A two-helix minibinder for ribosomal protein bS6

The target is small ribosomal subunit protein bS6 from Candidatus Schekmanbacteria: MKPYEILYIVRPDIDENTIEEKILTKVNQVVEKHNGEILKTEKWGLRKLAYNIKKHEDGYYILYQIKGNPALVTELERNFKINESILRFMTISLKEKDLKKNIAVVELPKEDEI

The starting binder has 69 residues: SREEAERAARRPLGETMKAVWARHRRAQLELEQRIREQGGSPAARERLRELRKMLEDMAVPIMDLAAQQ

Predicted starting complex, target first:
């Protein structure tokens, strides 16, 4: 089990109830399926985008920190790719010290390589 | 304690965003170096493009929050 940080941007026309009921619930189900753990969830809210994504000028940012295996991350990213409500997502690997918000050096997820 | 956790949760959003940005920036730099040293697969180059896009998107709200101070 390794710590990961996942940042994703939801379409601005999706209300917060839908975010909770469809998006966050699905993420929780995938984490539980893989025996992972959610360490932190932060909603950053609606923010301007650097460039429009699919004609949207804003997006709703959500940050997760989780512990899991690579299969968990693969399934989450597959679910994000097919979800029309998700404009952008990114997963990075964390070190344990990153969970305390110090300046961090992080490594990209490795797919069973040294 | 709960009060310490609640105070930490109210920590300025700008500092939290900058920390996340810094972690993603480090990931970008490490991927760039890996590509230089070992060559880049199409998948590695696509991930680098996505990292760069996310960094650009995060920078906007970080700068907006700083300007409002």
């Amino acid at each position: 089990m390794k710590p990961y940080e996942i940042l994703y941007i939801v379409r601005p026309d999706i209300d917060e109830n839908t975010i909770e009921e469809k998006i966050l619930t699905k993420v929780n189900q995938v984490v539980e399926k893989h025996n992972g753990e959610i360490l932190k969830t932060e909603k950053w809210g609606l923010r301007k985008l650097a460039y429009n994504i699919k004609k949207h000028e804003d997006g709703y940012y959500i940050l997760y920190q989780i512990k899991g295996n690579p299969a968990l991350v693969t399934e989450l990213e597959r679910n994000f790719k097919i979800n029309e409500s998700i404009l952008r997502f990114m997963t990075i690997s964390l070190k344990e010290k990153d969970l305390k918000k110090n300046i961090a050096v992080v490594e990209l997820p490795k797919e069973d390589e040294i | 304690s709960r009060e310490e956790a609640e105070r930490a949760a109210r920590r300025p959003l700008g500092e939290t965003m900058k920390a996340v940005w810094a972690r993603h920036r480090r990931a970008q730099l490490e991927l760039e170096q890996r590509i230089r040293e070992q060559g880049g697969s199409p998948a590695a180059r696509e991930r680098l493009r996505e990292l760069r896009k996310m960094l650009e998107d995060m920078a906007v709200p970080i700068m907006d929050l700083a300007a409002q101070q």

The site lies mainly on the target's β-sheet, where Leu7, Ile9, Trp44, Met90 and Ile92 form a nonpolar surface bordered by charged residues and a loop containing Ala50. The binder's first helix reaches from target Trp44 to Ile92, and its second runs back past Arg88 to the loop.

All structures and outcomes here come from computer models of the interface, and none is measured. Every swap is made in the binder, and each mutant is compared with the template, the best design so far.

Predicted binding, given proline in place of Val60 and leucine in place of Met63, drops sharply. Both sit in the second helix. Valine rests against target Lys48 and Ala50, whereas proline here keeps only Ala50, and binder Asp57 loses its hydrogen bond to that alanine's backbone. Position 63 has no lasting contact in either form. A looser hold on the loop may explain the drop, but neither swap can be blamed alone.

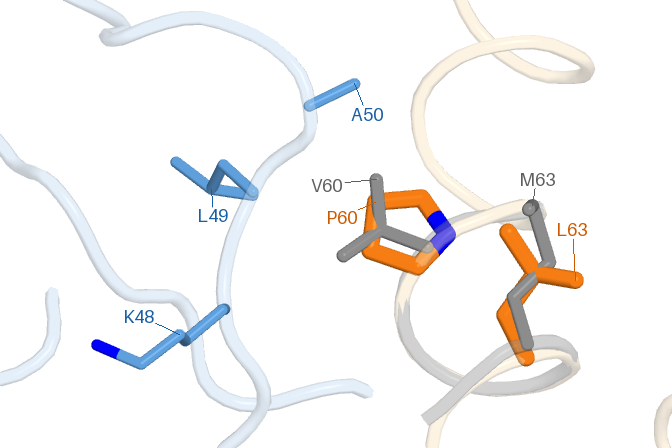
Proline in place of Val60 and leucine in place of Met63, with old side chains gray, new ones orange, and target Lys48, Leu49 and Ala50 blue. Only one of the repeated predictions is pictured each time, with dashes for its possible hydrogen bonds; some don't hold up in repeat predictions, and the text doesn't count them.

With methionine in place of Thr16 and glycine in place of Asp64, the computed affinity falls. In the first helix, methionine settles against target Glu42, which threonine only grazes. In the second, glycine gives up a faint contact with target Lys48. Glycine also tends to destabilize helices, which could outweigh the added packing.

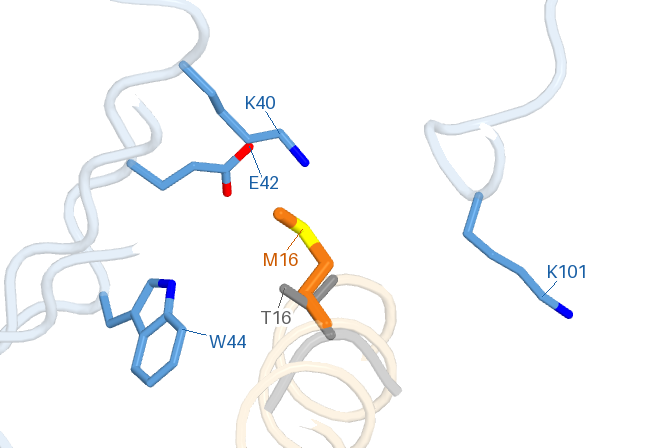
Methionine in place of Thr16, with target Lys40, Glu42 and Trp44.

Two first-helix swaps, leucine in place of Met17 and leucine in place of Glu30, weaken modelled binding. Methionine spans target Trp44 and Arg47, while the shorter, branched leucine reaches only Trp44, and the binder shifts. Position 30 has no stable partner before or after, so the fit at position 17 is the likelier cause.

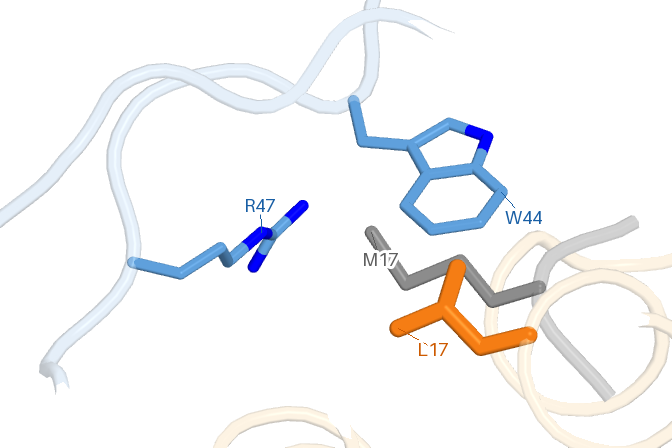
Leucine in place of Met17, with target Trp44 and Arg47.

The mutant with glutamine in place of Arg23 and glutamate in place of Leu31 is expected to be less able to bind. From the first helix, Arg23 forms a salt bridge with target Glu5. Neutral glutamine lies against target Leu94 and Asp98 but cannot replace that charge pair. This is the probable cost, since neither residue at position 31 engages the target.

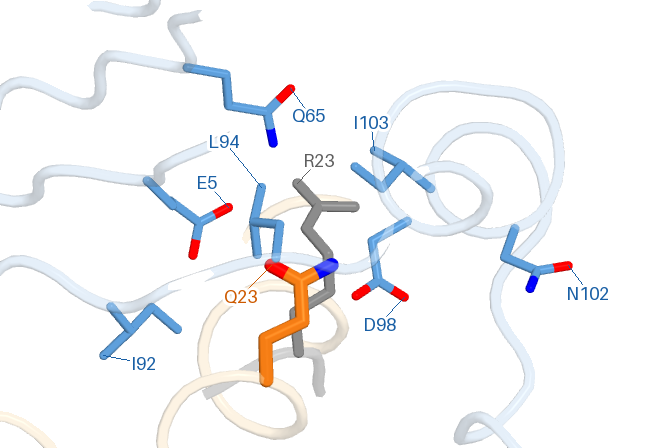
Glutamine in place of Arg23, with target Glu5, Leu94 and Asp98.

When it comes to serine in place of Thr16 and threonine in place of Val20, predicted binding gets better. Serine turns a glancing contact into hydrogen bonds with target Lys40 and Glu42. One turn along, threonine keeps valine's contact with target Trp44 but lets go of Glu5 and Leu63, while binder Arg23 and His24 close in on that glutamate. Binder Leu13 also gains target Glu42. Small hydroxyl side chains seem to suit this charged border, and both swaps enter the template.

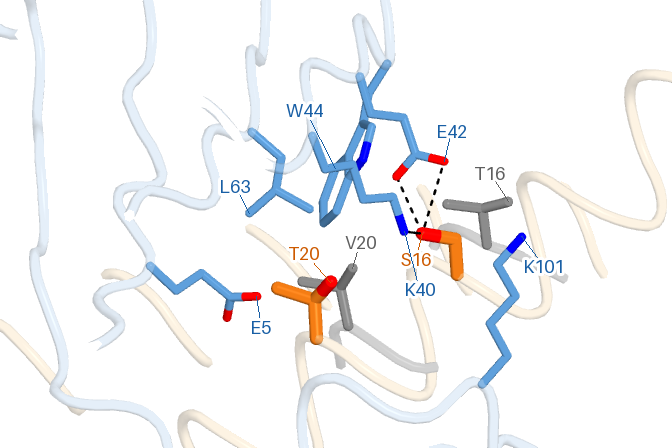
Serine in place of Thr16 and threonine in place of Val20, with target Glu5, Lys40, Glu42 and Trp44.

Modelled binding, given histidine in place of Glu15, arginine in place of Leu51 and alanine in place of Pro61, stays about level. Position 15 remains off the interface. The second helix loses the contacts of Leu51 with target Met90 and of Pro61 with target Arg47, the binder shifts, and its Leu13 leaves target Glu42 and Trp44. The contacts do not explain why this costs so little. The template is unchanged.

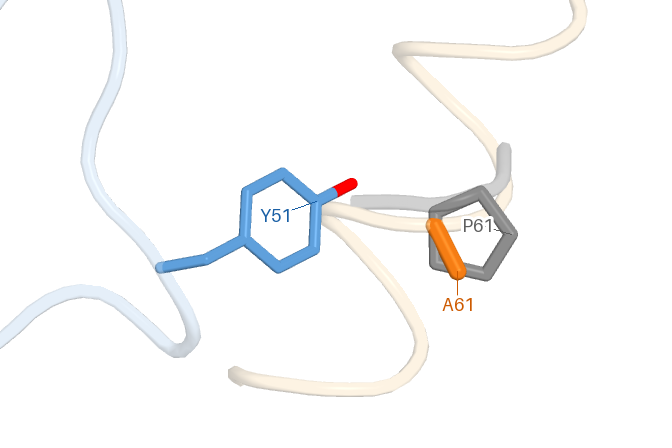
Alanine in place of Pro61 near target Tyr51, with the old binder overlaid on the new pose.

With glutamine in place of both Glu30 and Glu50, and leucine in place of Met54, the predicted affinity falls. The glutamines give up salt bridges to target Lys95 and Arg88, respectively. In the middle of the second helix, Met54 spreads over target Leu7, Ile9, Arg88, Phe89 and Met90, and leucine misses Ile9 and Phe89. Lost charge pairing and poorer packing may both contribute.

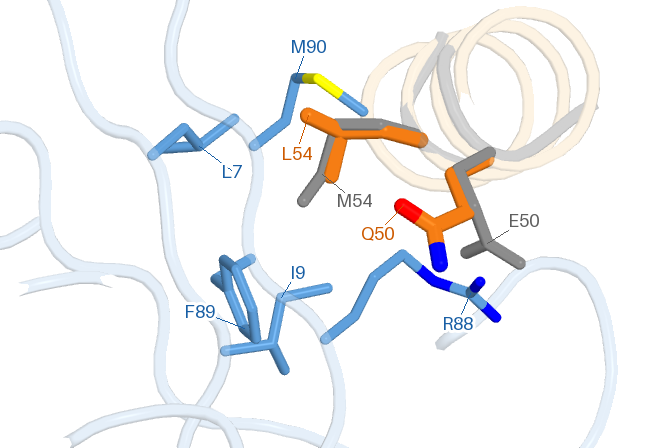
Leucine in place of Met54 and glutamine in place of Glu50, with target Leu7, Ile9, Arg88, Phe89 and Met90.

A swap in each helix, leucine in place of Gly14 and proline in place of Val60, strengthens computed binding. This time proline retains both of valine's target partners, Lys48 and Ala50. Leucine makes no lasting contact, but it favors a helix more than glycine does and may steady the binder. Both join the template, so a swap seen in a losing mutant can do well in other company.

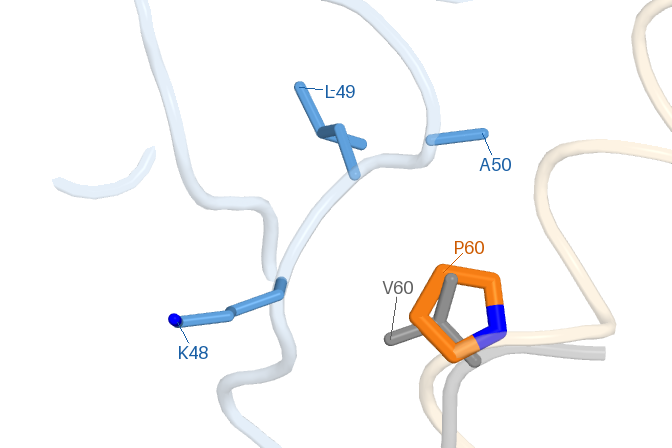
Proline in place of Val60, with target Lys48, Leu49 and Ala50.

Tryptophan in place of Met17, aspartate in place of Pro61 and glutamine in place of Leu65 are predicted to leave the binder far less able to bind. Tryptophan keeps target Trp44 and adds Arg47, but binder Ser16 loses its bond to target Lys40. Aspartate abandons proline's packing against target Arg47 and Tyr61, and position 65 loses a marginal contact. The bulky ring may disturb its neighbors just as the second helix loses its hold.

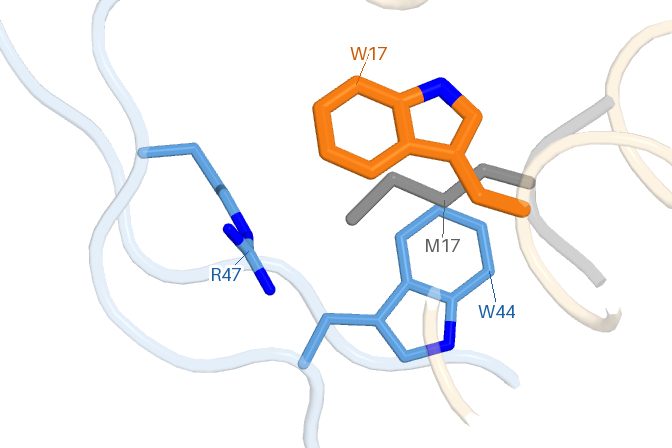
Tryptophan in place of Met17, with target Trp44 and Arg47.

As for phenylalanine in place of Leu13, tyrosine in place of Met54 and glutamine in place of Glu56, modelled binding gets much worse. Phenylalanine trades target Glu42 for Lys43, and position 56 stays peripheral. Tyrosine hydrogen-bonds to the target backbone from Arg88 to Met90 but loses Ile9. Meanwhile binder Ser16 and Asp57 lose bonds to target Lys40 and Ala50, and binder Met58 leaves target Trp44. The larger rings plausibly pry existing contacts apart.

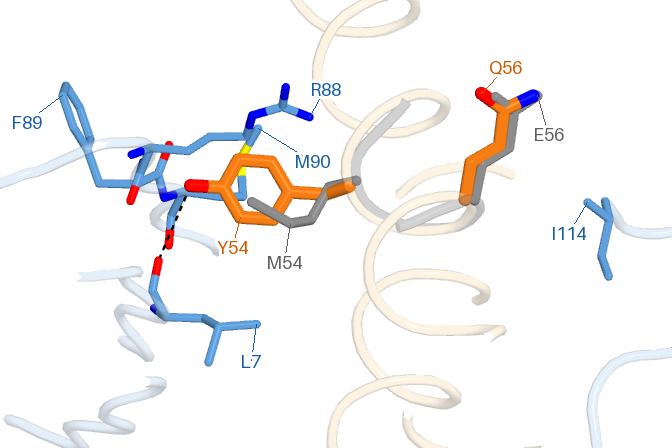
Tyrosine in place of Met54 and glutamine in place of Glu56 near target Leu7, Arg88, Phe89 and Met90, with the old binder overlaid on the new pose.

Computed binding, given aspartate in place of Leu13 and leucine in place of Ala27, stays roughly level. Position 13 parts from target Glu42 and Trp44, and position 27 from target Ile92. The binder sits differently on the target, so the result says little about these swaps in the original arrangement. Neither is kept.

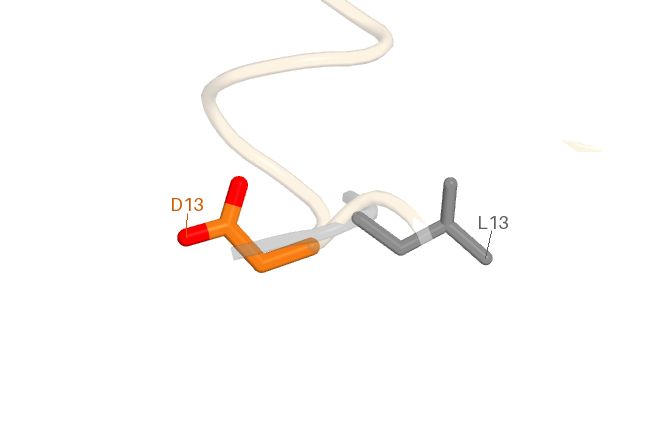
Aspartate in place of Leu13, with the old binder overlaid on the new pose and no target residue near enough to draw.

With phenylalanine in place of Leu13 and alanine in place of Ser16, the expected affinity falls steeply. Phenylalanine keeps target Trp44 and exchanges Glu42 for Val105 and Leu108. Alanine has no hydroxyl, so the hydrogen bonds to target Lys40 and Glu42 disappear. Their loss is a likely cause, although phenylalanine, now present in two poor mutants, may share the blame.

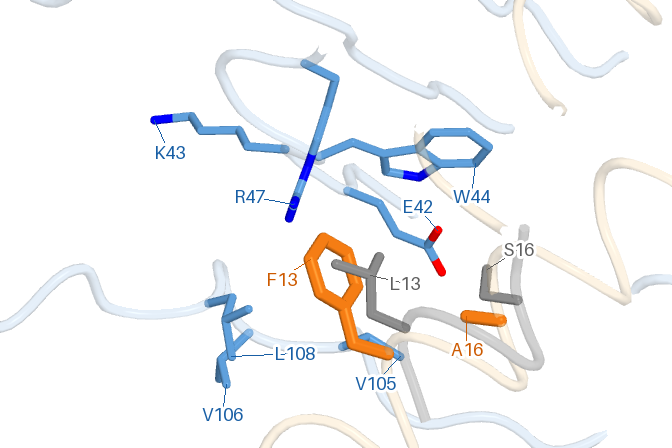
Phenylalanine in place of Leu13 and alanine in place of Ser16, with target Glu42, Trp44, Val105 and Leu108.

Swaps across both helices, alanine in place of Pro12, glutamate in place of Pro42 and alanine in place of Asp57, strengthen predicted binding. Ala57 keeps a backbone hydrogen bond to target Tyr61 but sheds aspartate's packing, its bond to target Ala50 and its salt bridge with target Arg88. Binder Ala12 only brushes target Val106, and binder position 42 has no steady partner. The contacts thus do not explain the gain, which might come from removing two helical prolines or from sparing a carboxylate the cost of burial. All three swaps pass into the template.

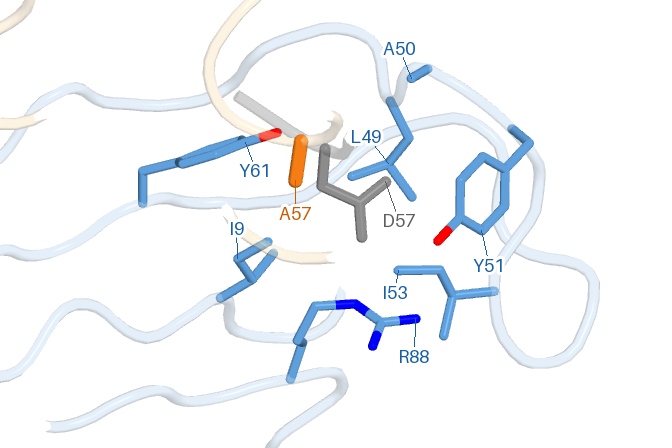
Alanine in place of Asp57, with target Ile9, Ala50, Tyr61 and Arg88.

The mutant with tyrosine in place of Met17, serine in place of Arg23 and asparagine in place of Arg26 is expected to be much less able to bind. Tyrosine loses methionine's contact with target Trp44. Serine is too short for arginine's links to target Glu5, Asp98 and Asn102, and asparagine forfeits a salt bridge with target Asp98. The binder adopts a different pose, plausibly because its first helix loses several anchors at once.

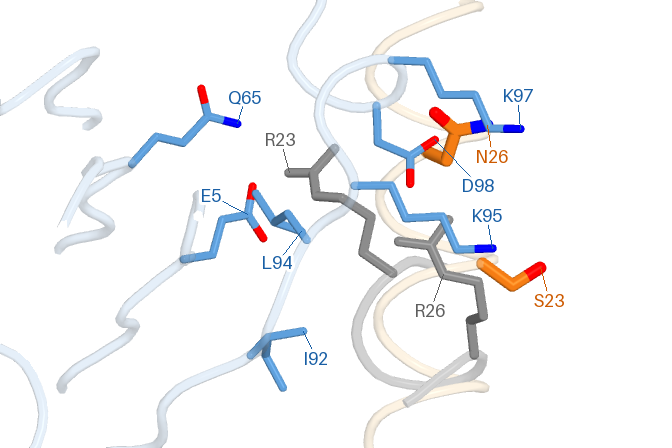
Serine in place of Arg23 and asparagine in place of Arg26, with target Glu5, Lys95, Lys97 and Asp98.

When it comes to leucine in place of Arg2 and asparagine in place of the binder's Arg47, modelled binding stays about where it was. Position 2 lies outside the interface. In the second helix, asparagine loses arginine's hydrogen bond to the backbone of target Thr91, and binder His24 slips off target Met90. These contacts appear dispensable here, but the swaps are not carried forward.

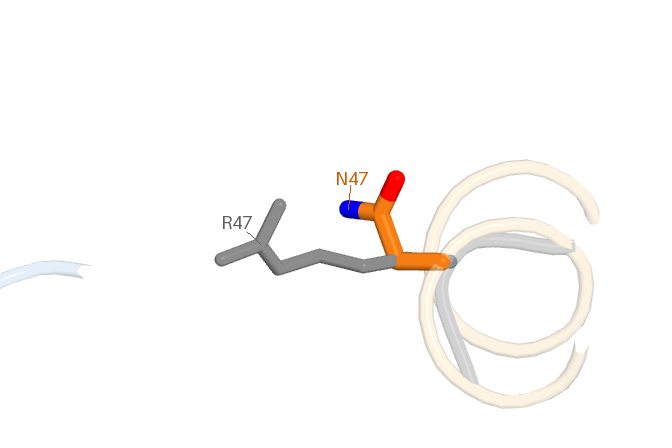
Asparagine in place of binder Arg47, with the old binder overlaid on the new pose and no target residue near enough to draw.

Predicted binding, given phenylalanine in place of Leu51, aspartate in place of Pro60 and glutamine in place of Pro61, drops sharply. The binder lies differently, with position 51 off target Met90 and position 61 off target Arg47 and Tyr61. Aspartate hydrogen-bonds to target Ala50 and Tyr61, and glutamine to target Tyr51. Such bonds must first displace water, and they apparently fail to repay the loss of the earlier fit.

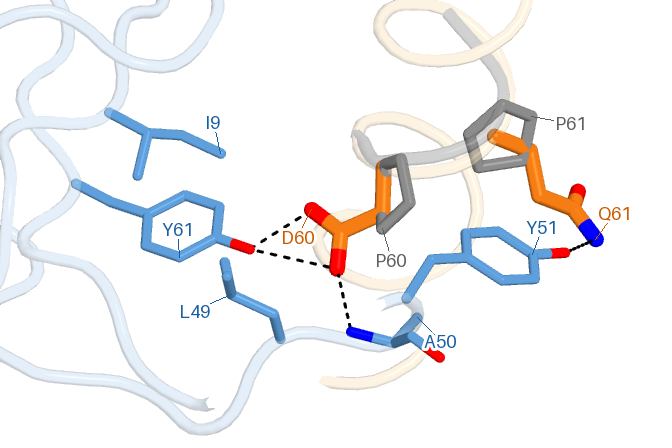
Aspartate in place of Pro60 and glutamine in place of Pro61 near target Ala50, Tyr51 and Tyr61, with the old binder overlaid on the new pose.

With glutamine in place of Arg2 and asparagine in place of Ala57, the computed affinity stays about the same. Position 2 again has no partner. Asparagine adds packing against target Ile9 and Tyr61 and hydrogen bonds to target Ala50 and Tyr51, but the binder shifts and its Asp64 loses a salt bridge with target Arg47. Gains and losses may cancel, and the template stands.

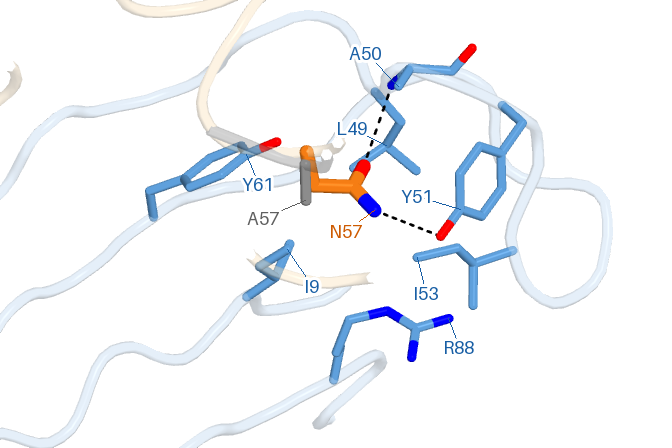
Asparagine in place of Ala57, with target Ile9, Ala50, Tyr51 and Tyr61.

The best design carries Ala12, Leu14, Ser16, Thr20, Glu42, Ala57 and Pro60. Its interface is modelled with confidence, and it is predicted to bind far better than the starting binder: SREEAERAARRALLESMKATWARHRRAQLELEQRIREQGGSEAARERLRELRKMLEAMAPPIMDLAAQQ

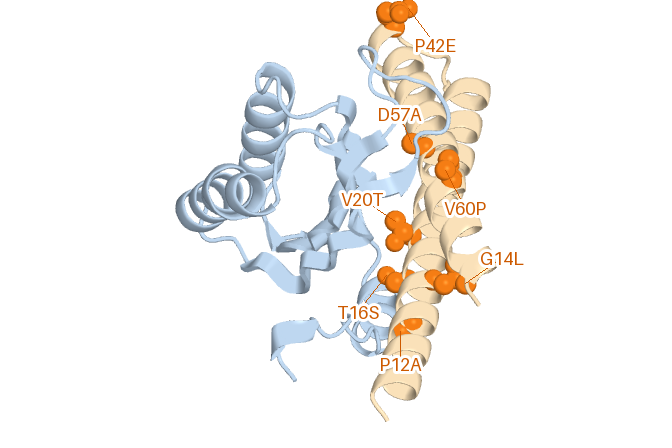
The final complex, with the target pale blue, the binder pale orange and side chains that differ from the start as orange spheres.

On the binder's first helix, the predictions favor a serine at position 16 that bonds to target Lys40 and Glu42, with Met17 and Thr20 against target Trp44. Farther along, binder His24 and Ala27 cover target Ile92, and complementary charges line the rim: binder Arg23, Arg26 and Glu30 pair with target Glu5, Asp98 and Lys95.

On the second helix, they favor flexible, nonpolar methionines at positions 54 and 58 over the sheet around target Leu7, and acidic residues at 50 and 64 facing target Arg88 and Arg47. Near the target's Ala50 and Tyr61, compact side chains suffice, with alanine at binder position 57 and prolines at 60 and 61. Helix-forming residues at binder positions 12, 14 and 42 may help with little or no contact.

The predictions disfavor mutants that put aromatic rings at binder positions 13, 17 or 54, replace Met17 or Met54 with leucine, remove Arg23, or bring aspartate or glutamine to position 61. Because the swaps come in groups, each of these preferences is an inference. Across the series, a new contact tends not to improve predicted binding when it comes at the expense of the packing and charge pairs already in place.